Interviewer: The target is a bacterial YCII-related domain-containing protein: MARAQLLQFIYTLEPVRPEVVTDPNVWTEKDEQTFQRHWAYLSKATEEGIVILAGRAQDGQGPAICVFEAKSEAEARTFMESDPFVAEGFARARLHPFRVALQRKQKI

The starting antibody Fv is: VH: QVQLKESGPGLVQPSQTLSLTCTVSGFSLNNVRINWVRQATGRGLEWMGGVWGDGDIVYNSALKSRLTITRDTSKSQVFLKMHSLQSEDTATYYCARVVNLFMDKPGVMTAWGQGTTVTVSS VL: DIQMTQSPASLSASLGETVTIECRASEDILFYLAWYQQKPGKSPQLLIYNAVVLVTGVPSRFSGSGSGTQYSLKINSLQSEDVASYFCQHYDELPFTFGGGTKLELK

A model of the two together, with the target as the first chain:
């Protein structure tokens, strides 16, 4: 199996409707369907080791992010644009090259 | 409009089986998680179990041996059956929808039914 | 199972006072904590999730704080409509568990 050289990237997510961050009561049935696909997309990518971490700031105002690996910027953009939150128009995303400078070791 | 409503018997006898129905409207059971939570006077709230959007059923281990949760998505209903009732099972029983959160772990409930009170006495 | 210990069990306060309700988890719950308000005869209503995030429509006099195993709900400038029972809930892992509740009354 050929060994791939992987680069690191981050994308930020900003919901098209900011109120979805703090008010779950504004979510429509369509929003809920998009969430299920988005959750499955990122969960699988995390299990496979593509996603290094994903989450959001807990103050209701800060960023939501996904840090991940890809072979190229083109593949990274495809990965970001394939996120159902992005593909289905629930959120806007911005891609940046990234480098994990420090990461704690997992305890055994 | 998102709504949940519990229904079932108000009075049951010890050792009998409780059967409750949660009827939902305004959303599909395929897309959300539904929990059962009960509240006994003076003992607070207890999560009993739930059904997830993919159909997985989870139970509180303390109740698992006598608790069955099922659903019928075509009828928009979730069911709770609990065997071997005792007086400490007297409570108000709620069904509640777990909310999805933006880029965050689900687990909180914003839509609750009105509750149905079940009294276990002879 | 993660145990939630809530204190005090009951609390009396005057209008305009600031009150604080405490919730302690038996292990780190990583901010996965919700606060519910339950008025007499009503179902619980979500006030705060992720320890600190107010649901839209909840008055700004409510605030949540804490981290790790220690969390608090604070009500500034108590109002008569705040008479209720308050419950914390963790959702870090199954089973979800609740604190024992705090019954808030006016003096």
């Amino acid at each position: 199996m050929a060994r791939a050289q992987l680069l690191q990237f981050i994308y930020t997510l900003e919901p098209v409707r900011p109120e979805v961050v703090t008010d779950p009561n504004v979510w429509t049935e369509k929003d809920e369907q998009t969430f299920q696909r988005h959750w499955a997309y990122l969960s699988k990518a995390t299990e496979e080791g593509i996603v290094i971490l994903a989450g959001r700031a807990q103050d209701g105002q800060g960023p939501a992010i996904c840090v991940f690996e890809a072979k190229s910027e083109a593949e990274a953009r495809t990965f970001m644009e394939s996120d159902p939150f992005v593909a289905e128009g629930f959120a806007r995303a911005r891609l940046h090259p990234f480098r994990v400078a420090l990461q704690r070791k997992q305890k055994i | 409009q998102v709504q949940l409503k519990e229904s079932g018997p108000g009075l049951v006898q010890p050792s009998q089986t409780l059967s409750l129905t949660c009827t939902v409207s305004g959303f599909s059971l395929n897309n959300v998680r539904i929990n059962w939570v009960r509240q006994a006077t003076g003992r607070g709230l207890e999560w009993m179990g739930g059904v997830w959007g993919d159909g997985d059923i989870v139970y509180n281990s303390a109740l698992k041996s006598r608790l069955t949760i099922t659903r019928d998505t075509s009828k928009s209903q979730v069911f709770l059956k609990m065997h071997s009732l005792q007086s400490e099972d007297t409570a108000t029983y709620y069904c509640a929808r777990v909310v999805n959160l933006f880029m965050d772990k689900p687990g909180v409930m914003t839509a609750w039914g009105q509750g149905t009170t079940v009294t276990v006495s002879s | 199972d993660i145990q939630m210990t809530q204190s005090p069990a009951s609390l009396s306060a005057s209008l305009g006072e600031t009150v604080t309700i405490e919730c302690r988890a038996s292990e780190d719950i990583l901010f996965y904590l919700a606060w519910y308000q339950q008025k007499p005869g009503k179902s619980p209503q979500l006030l705060i999730y992720n320890a600190v995030v107010l649901v839209t429509g909840v008055p700004s006099r409510f605030s949540g704080s804490g981290s790790g195993t220690q969390y608090s709900l604070k009500i500034n400038s108590l109002q008569s409509e705040d008479v209720a029972s308050y419950f914390c809930q963790h959702y870090d892992e199954l089973p979800f568990t609740f604190g024992g509740g705090t019954k808030l009354e006016l003096k």

Designer: All structures and binding effects here are predictions from evaluating modelled interfaces, not measurements.

Interviewer: The first design is L:Asp92→Asn, with each chain numbered sequentially, H: and L: marking heavy and light chains, and target residues unprefixed. What happens?

Designer: L:Asp92, in CDR-L3, has no steady target contact. Predicted binding is weaker, and the variant cannot be placed reliably on the target. The contacts do not explain why.

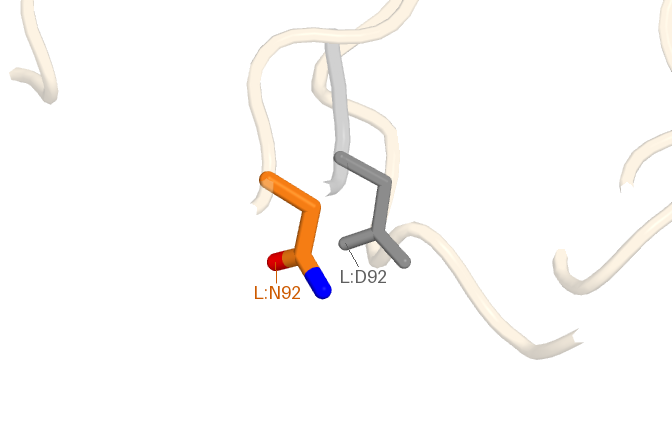
L:Asp92→Asn, with no target residue close enough to draw; close-ups show old side chains gray, new ones orange and target residues blue. Only one of the repeated predictions is pictured each time, with dashes for its possible hydrogen bonds; only those that persist from model to model count as bonds in the text.

Interviewer: What about H:Lys105→Pro in CDR-H3?

Designer: The lysine only grazes Trp39. The substitution is expected to hurt, and no dependable binding arrangement emerges. Proline removes a charge and restricts the backbone, so it may disturb the loop's shape.

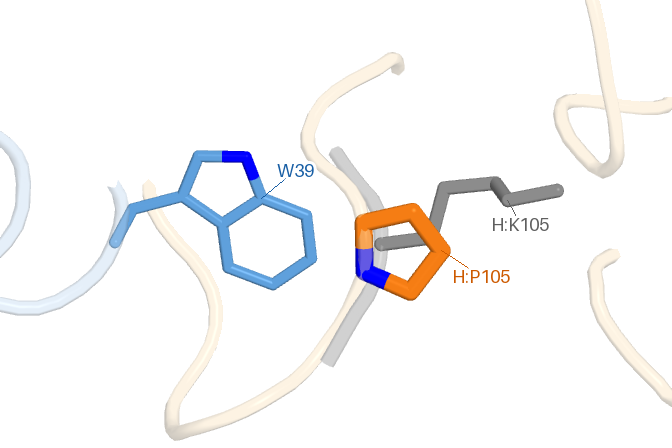
H:Lys105→Pro beside target Trp39.

Interviewer: And L:Thr56→Tyr in CDR-L2?

Designer: The threonine rests against Asp23. Predicted binding is about the same, so the starting design remains the baseline. Tyrosine meets the same aspartate, and its larger ring apparently adds little.

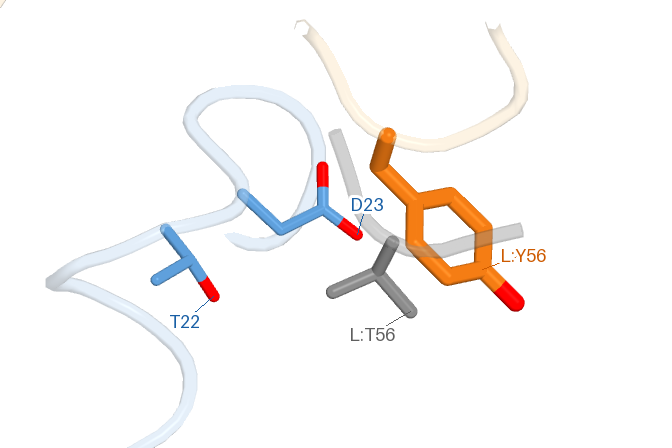
L:Thr56→Tyr with target Thr22 and Asp23.

Interviewer: What does H:Val99→Ile do?

Designer: This CDR-H3 valine sits against Pro24. The modelled interface improves, and this design becomes the baseline. Isoleucine keeps the same partner, and its extra carbon probably fits more snugly against the nonpolar proline ring.

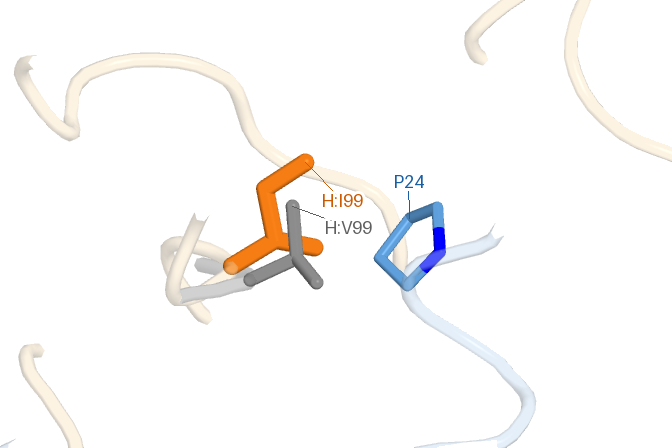
H:Val99→Ile beside target Pro24.

Interviewer: How do H:Asn31→Leu, H:Gly53→Pro and L:Tyr49→His fare together?

Designer: H:Asn31 in CDR-H1 contacts Glu32 and Gln33, H:Gly53 in CDR-H2 brushes Gln36, and the framework residue L:Tyr49 hydrogen-bonds to the Thr22 backbone. The combination is computed to be unfavorable.

Leucine adds contact with Glu29 and a backbone hydrogen bond to Gln36, proline lies against Gln36, and histidine keeps the Thr22 bond. However, H:Asp104 and L:Asn50 both lose hydrogen bonds to Gln58. Those losses may outweigh the added packing, though no single substitution can be blamed.

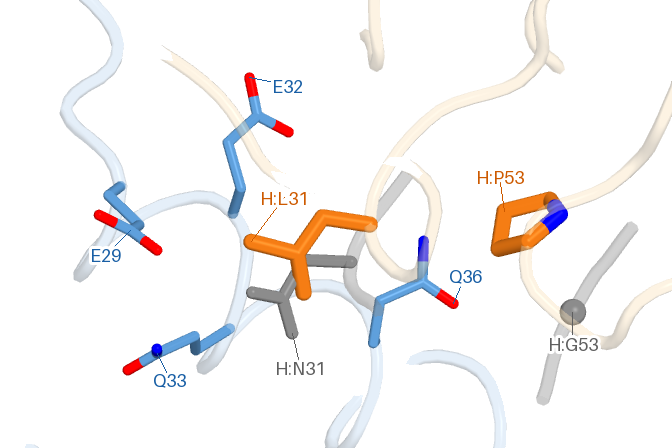
H:Asn31→Leu and H:Gly53→Pro with target Glu29, Glu32, Gln33 and Gln36.

Interviewer: What about H:Ser28→Pro, H:Asn31→Arg and H:Asp54→Glu?

Designer: In CDR-H1, H:Ser28 skims Glu29 and H:Asn31 contacts Glu32 and Gln33, while H:Asp54 in CDR-H2 just reaches Gln36. This design is expected to be a much weaker binder. It has no reliable placement, so the cause is unclear. Offering arginine to an acidic helix is evidently not enough in this combination.

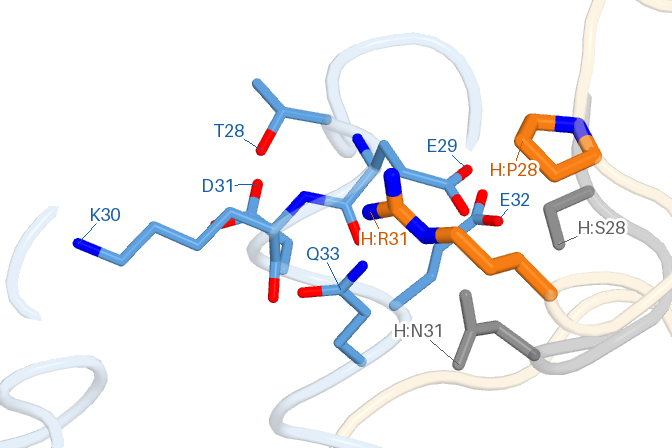
H:Asn31→Arg and H:Ser28→Pro laid onto the earlier design's pose, with target residues Thr28 through Gln33.

Interviewer: What happens with H:Phe102→Ile in CDR-H3?

Designer: The phenylalanine nestles among Leu13, Pro15, Val21, Ala64, Phe85 and Phe90, and its backbone hydrogen-bonds to Arg56. Predicted binding is far weaker, with no trustworthy model of the complex. Isoleucine is also hydrophobic, but its smaller, branched shape probably cannot replace a flat ring in this pocket.

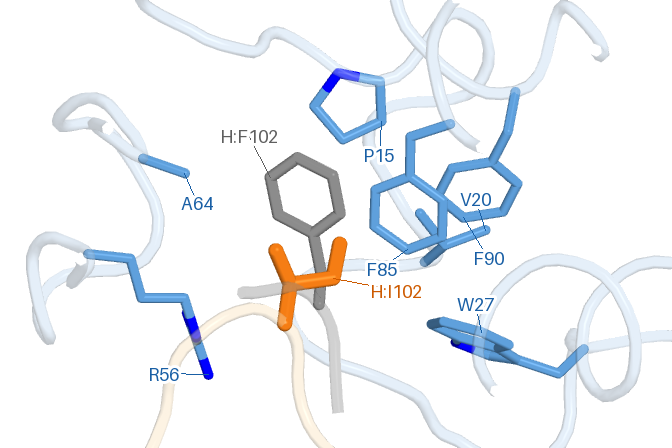
H:Phe102→Ile with target residues including Pro15, Ala64, Phe85 and Phe90.

Interviewer: And H:Phe102→Val?

Designer: The same ring leaves the same nonpolar pocket. This is computed to be strongly unfavorable, and the binding arrangement is again uncertain. Both replacements branch close to the backbone and lack the ring's reach, which suggests that hydrophobicity alone is insufficient.

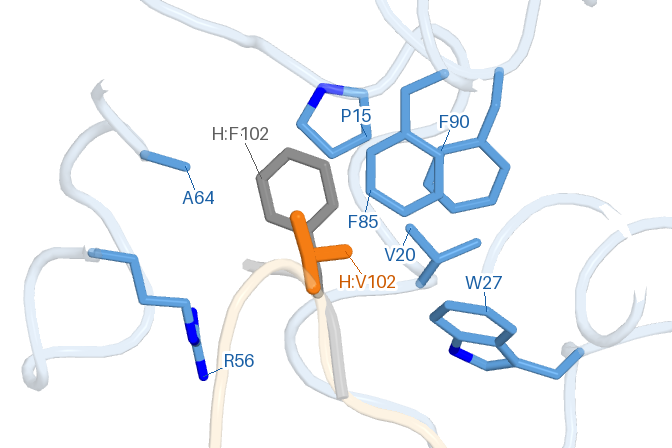
H:Phe102→Val with target residues including Pro15, Trp27, Phe85 and Phe90.

Interviewer: What about L:Val55→Thr in CDR-L2?

Designer: The valine makes no lasting contact with the target. The modelled interface deteriorates. Threonine is similar in size but polar, and its faint contact with Asn25 does not account for the result.

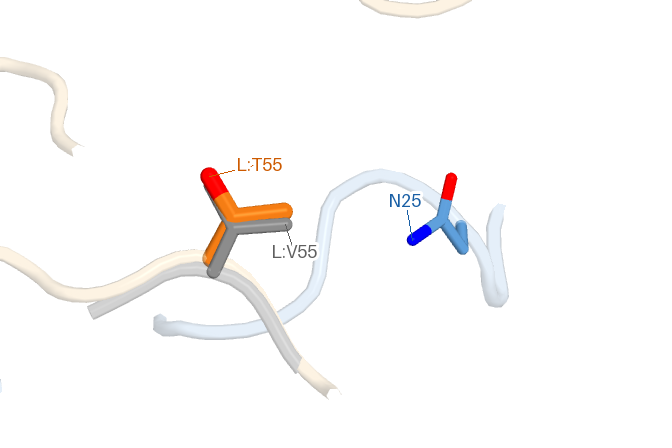
L:Val55→Thr near target Asn25.

Interviewer: How does H:Asp104→Gln fare?

Designer: This CDR-H3 aspartate lies against Arg56, forms a salt bridge with it and hydrogen-bonds to Gln58. The variant is expected to be a weaker binder and finds no convincing position on the target. Glutamine can hydrogen-bond but is neutral, so losing the attraction to arginine is a likely cost.

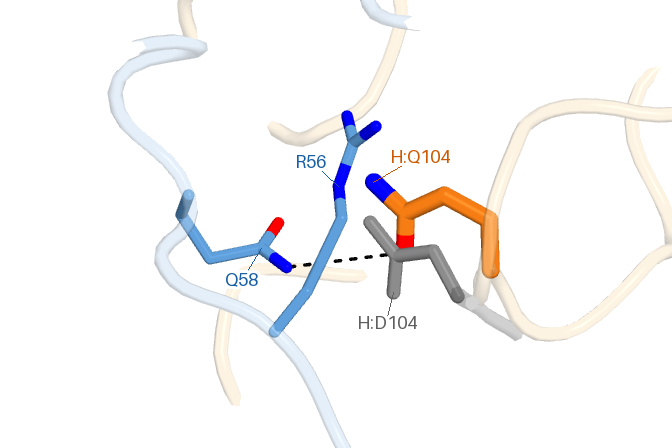
H:Asp104→Gln with target Arg56 and Gln58.

Interviewer: What does H:Asn100→Pro do in that loop?

Designer: The asparagine rests against Trp27 and Phe35. Predicted binding is much stronger, and the proline joins H:Ile99 in the baseline.

Proline keeps both aromatic partners while the binder shifts position. H:Ile99 gains Trp27 and H:Leu101 gains Val21 and Asp23, although H:Phe102 loses Leu13 and H:Met103 loses Leu13 and Leu42. Proline's ring suits aromatic surfaces, and it may also hold the loop in a useful shape.

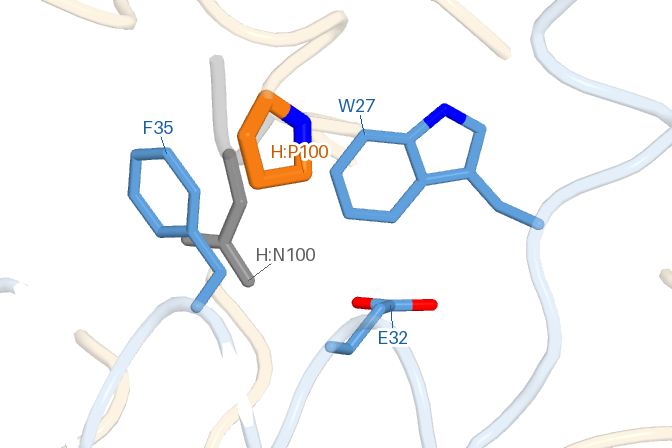
H:Asn100→Pro with target Trp27, Glu32 and Phe35.

Interviewer: What about H:Val32→Ile, H:Arg33→Asn and L:Leu30→Glu together?

Designer: In CDR-H1, H:Val32 and H:Arg33 lightly touch Glu32 and Gln36, respectively. In CDR-L1, the L:Leu30 backbone hydrogen-bonds to Gln58. The modelled interface deteriorates sharply.

Isoleucine presses against Glu32, asparagine grazes it, and glutamate keeps the backbone bond. H:Phe27 and H:Ser28 gain contacts, but H:Leu101 loses Val21 and Asp23, and H:Pro106 loses Phe35. Poorer CDR-H3 packing may be responsible, as may a more negative binder facing an acidic site, but the substitutions cannot be separated.

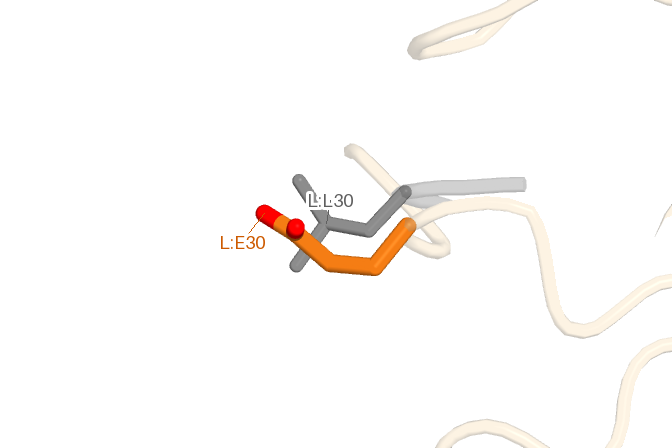
L:Leu30→Glu, with no target residue near enough to draw.

Interviewer: And H:Asp104→Tyr?

Designer: In the present baseline, the aspartate simply lies against Arg56. The substitution is expected to hurt. Tyrosine reaches Phe35, His38, Trp39 and Arg56 and hydrogen-bonds to His38, while L:Thr56 loses its bond to the Thr22 backbone. As with glutamine, removing the negative charge near Arg56 may be the cost, despite the extra contacts.

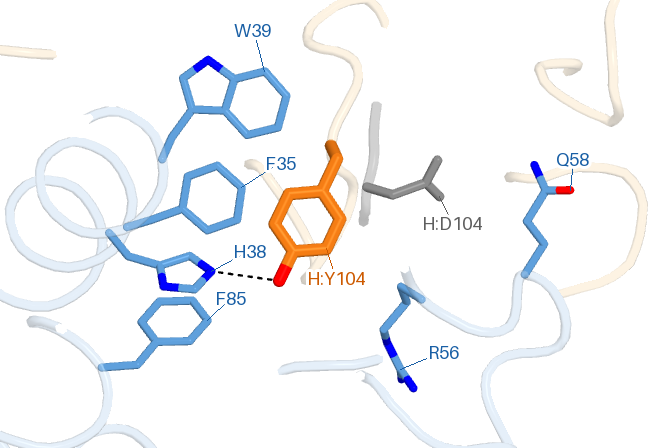
H:Asp104→Tyr with target residues including Phe35, His38, Trp39 and Arg56.

Interviewer: How do H:Asn31→Ser, H:Thr110→Ala and L:Phe31→Thr fare?

Designer: H:Asn31 now contacts Gln36, H:Thr110 in CDR-H3 contacts Pro24, and L:Phe31 in CDR-L1 leans on Gln58. The combination is expected to help, and all three enter the baseline.

Serine hydrogen-bonds to Glu29 and Gln33, alanine retains Pro24, and threonine hydrogen-bonds to Gln58. H:Phe27 gains Thr28, Glu29 and Glu32, while CDR-H3 gives up some packing, including H:Pro100 against Phe35. Small hydroxyl side chains plausibly suit these polar partners, though no substitution can be credited alone.

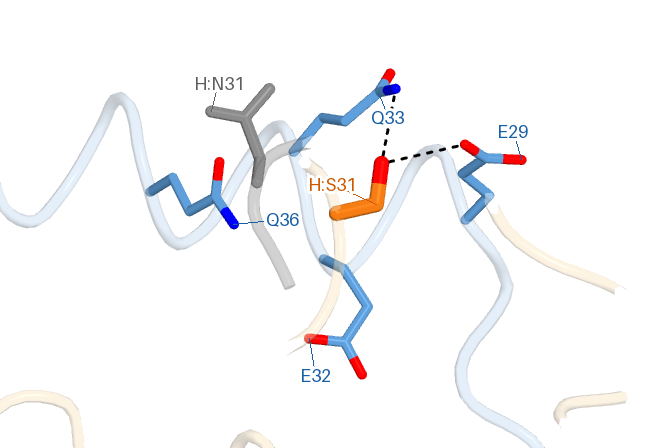
H:Asn31→Ser with target Glu29, Glu32, Gln33 and Gln36.

Interviewer: What does H:Lys105→Pro do on this baseline?

Designer: Here the lysine has only a glancing contact with Arg56. Predicted binding is much weaker. Proline settles against Trp39, and H:Pro100 and H:Phe102 gain packing. However, hydrogen bonds from H:Asn30 to Gln36 and from H:Arg97 to Pro24 disappear, and H:Leu101 loses Val21. Proline is unfavorable in both backgrounds, suggesting that this position tolerates its backbone constraint poorly.

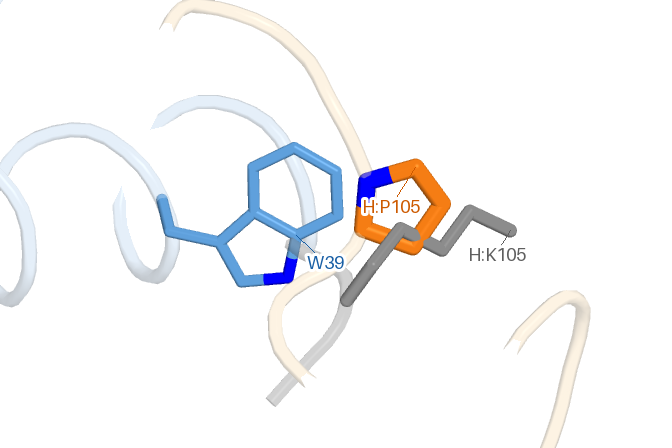
H:Lys105→Pro beside target Trp39, with the old binder laid onto the new pose.

Interviewer: What about H:Gly53→Phe, H:Ile99→Thr and L:Thr31→Met?

Designer: H:Gly53 has no consistent partner, H:Ile99 sits against Pro24, and L:Thr31 hydrogen-bonds to Gln58. This design is expected to be a far weaker binder.

Phenylalanine meets Phe35, Gln36 and Trp39, the new threonine keeps Pro24, and methionine loses Gln58. The binder shifts, gaining a salt bridge from H:Arg33 to Glu32 but losing the H:Arg97 bond to Pro24 and the H:Leu101 contact with Val21. The added bulk, the polar group beside Pro24 and the lost hydrogen bonds could each contribute.

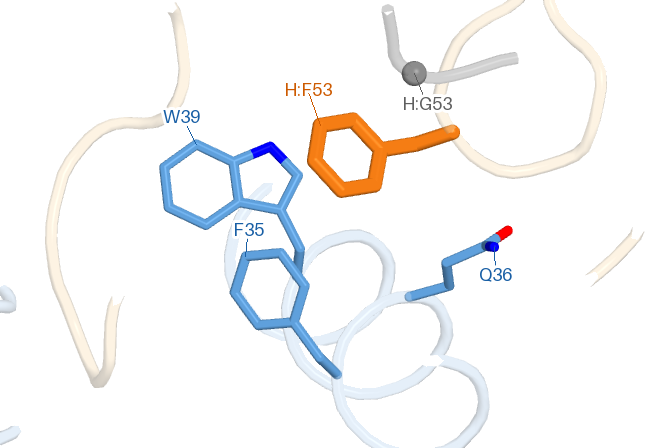
H:Gly53→Phe with target Phe35, Gln36 and Trp39.

Interviewer: And H:Leu101→Glu in CDR-H3?

Designer: The leucine lies against Val21 and Trp27. Predicted binding is essentially unchanged, so the baseline keeps leucine. The binder repositions, and glutamate forms a salt bridge with Arg56. That bridge and new packing elsewhere seem to offset the loss of leucine's contacts and several hydrogen bonds.

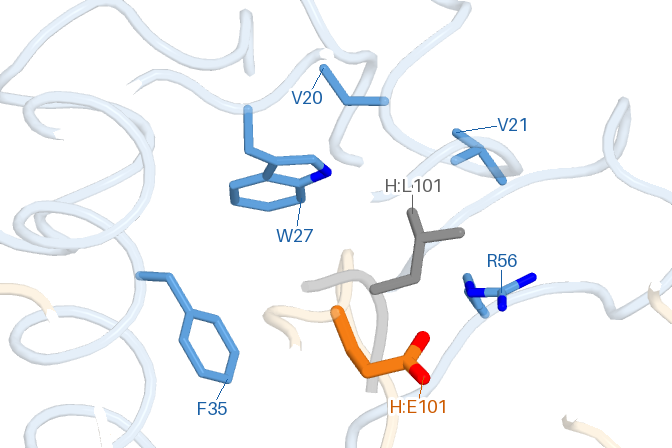
H:Leu101→Glu with target Val20, Val21, Trp27, Phe35 and Arg56.

Interviewer: Which design comes out best overall?

Designer: The one carrying H:Asn31→Ser, H:Val99→Ile, H:Asn100→Pro, H:Thr110→Ala and L:Phe31→Thr. Its interface is modelled with confidence, and it is expected to be a much stronger binder than the start.

Its sequence is: VH: QVQLKESGPGLVQPSQTLSLTCTVSGFSLNSVRINWVRQATGRGLEWMGGVWGDGDIVYNSALKSRLTITRDTSKSQVFLKMHSLQSEDTATYYCARVIPLFMDKPGVMAAWGQGTTVTVSS VL: DIQMTQSPASLSASLGETVTIECRASEDILTYLAWYQQKPGKSPQLLIYNAVVLVTGVPSRFSGSGSGTQYSLKINSLQSEDVASYFCQHYDELPFTFGGGTKLELK

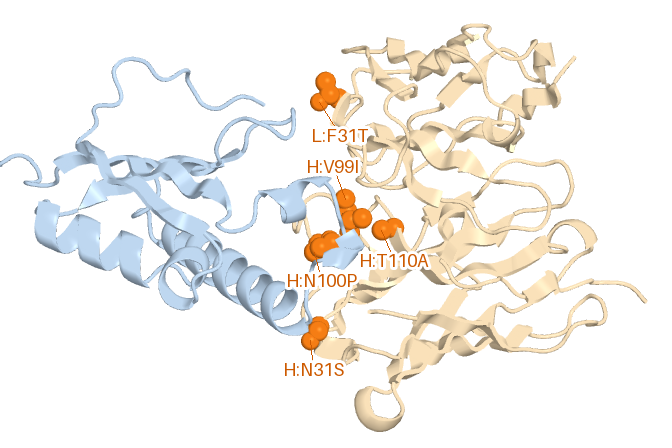
The whole final complex, with the target pale blue, the binder pale orange and side chains that differ from the start as orange spheres.

Interviewer: What does this target want from a binder?

Designer: The predictions favor a nonpolar CDR-H3 core, with H:Ile99 against Pro24, H:Pro100 against Trp27, and H:Met103 against Phe35 and Trp39. They favor keeping the ring of H:Phe102, although its replacements come from an earlier baseline and it rests only on Arg56 in the final model. Position H:101 accepts either leucine for packing or glutamate for charge pairing.

Around that core, they favor complementary charges, with H:Asp104 at Arg56 and H:Arg97 at Glu32. The small hydrogen-bonding residues H:Ser31 and L:Thr31 are favored as a set with H:Ala110, while L:Tyr49, L:Asn50 and L:Thr56 bond to the target's backbone.

They argue against smaller branched residues at H:102, neutral replacements at H:104, proline at H:105, threonine at L:55 and asparagine at L:92. Extra packing often fails to strengthen predicted binding when it costs existing hydrogen bonds or a well-placed charge.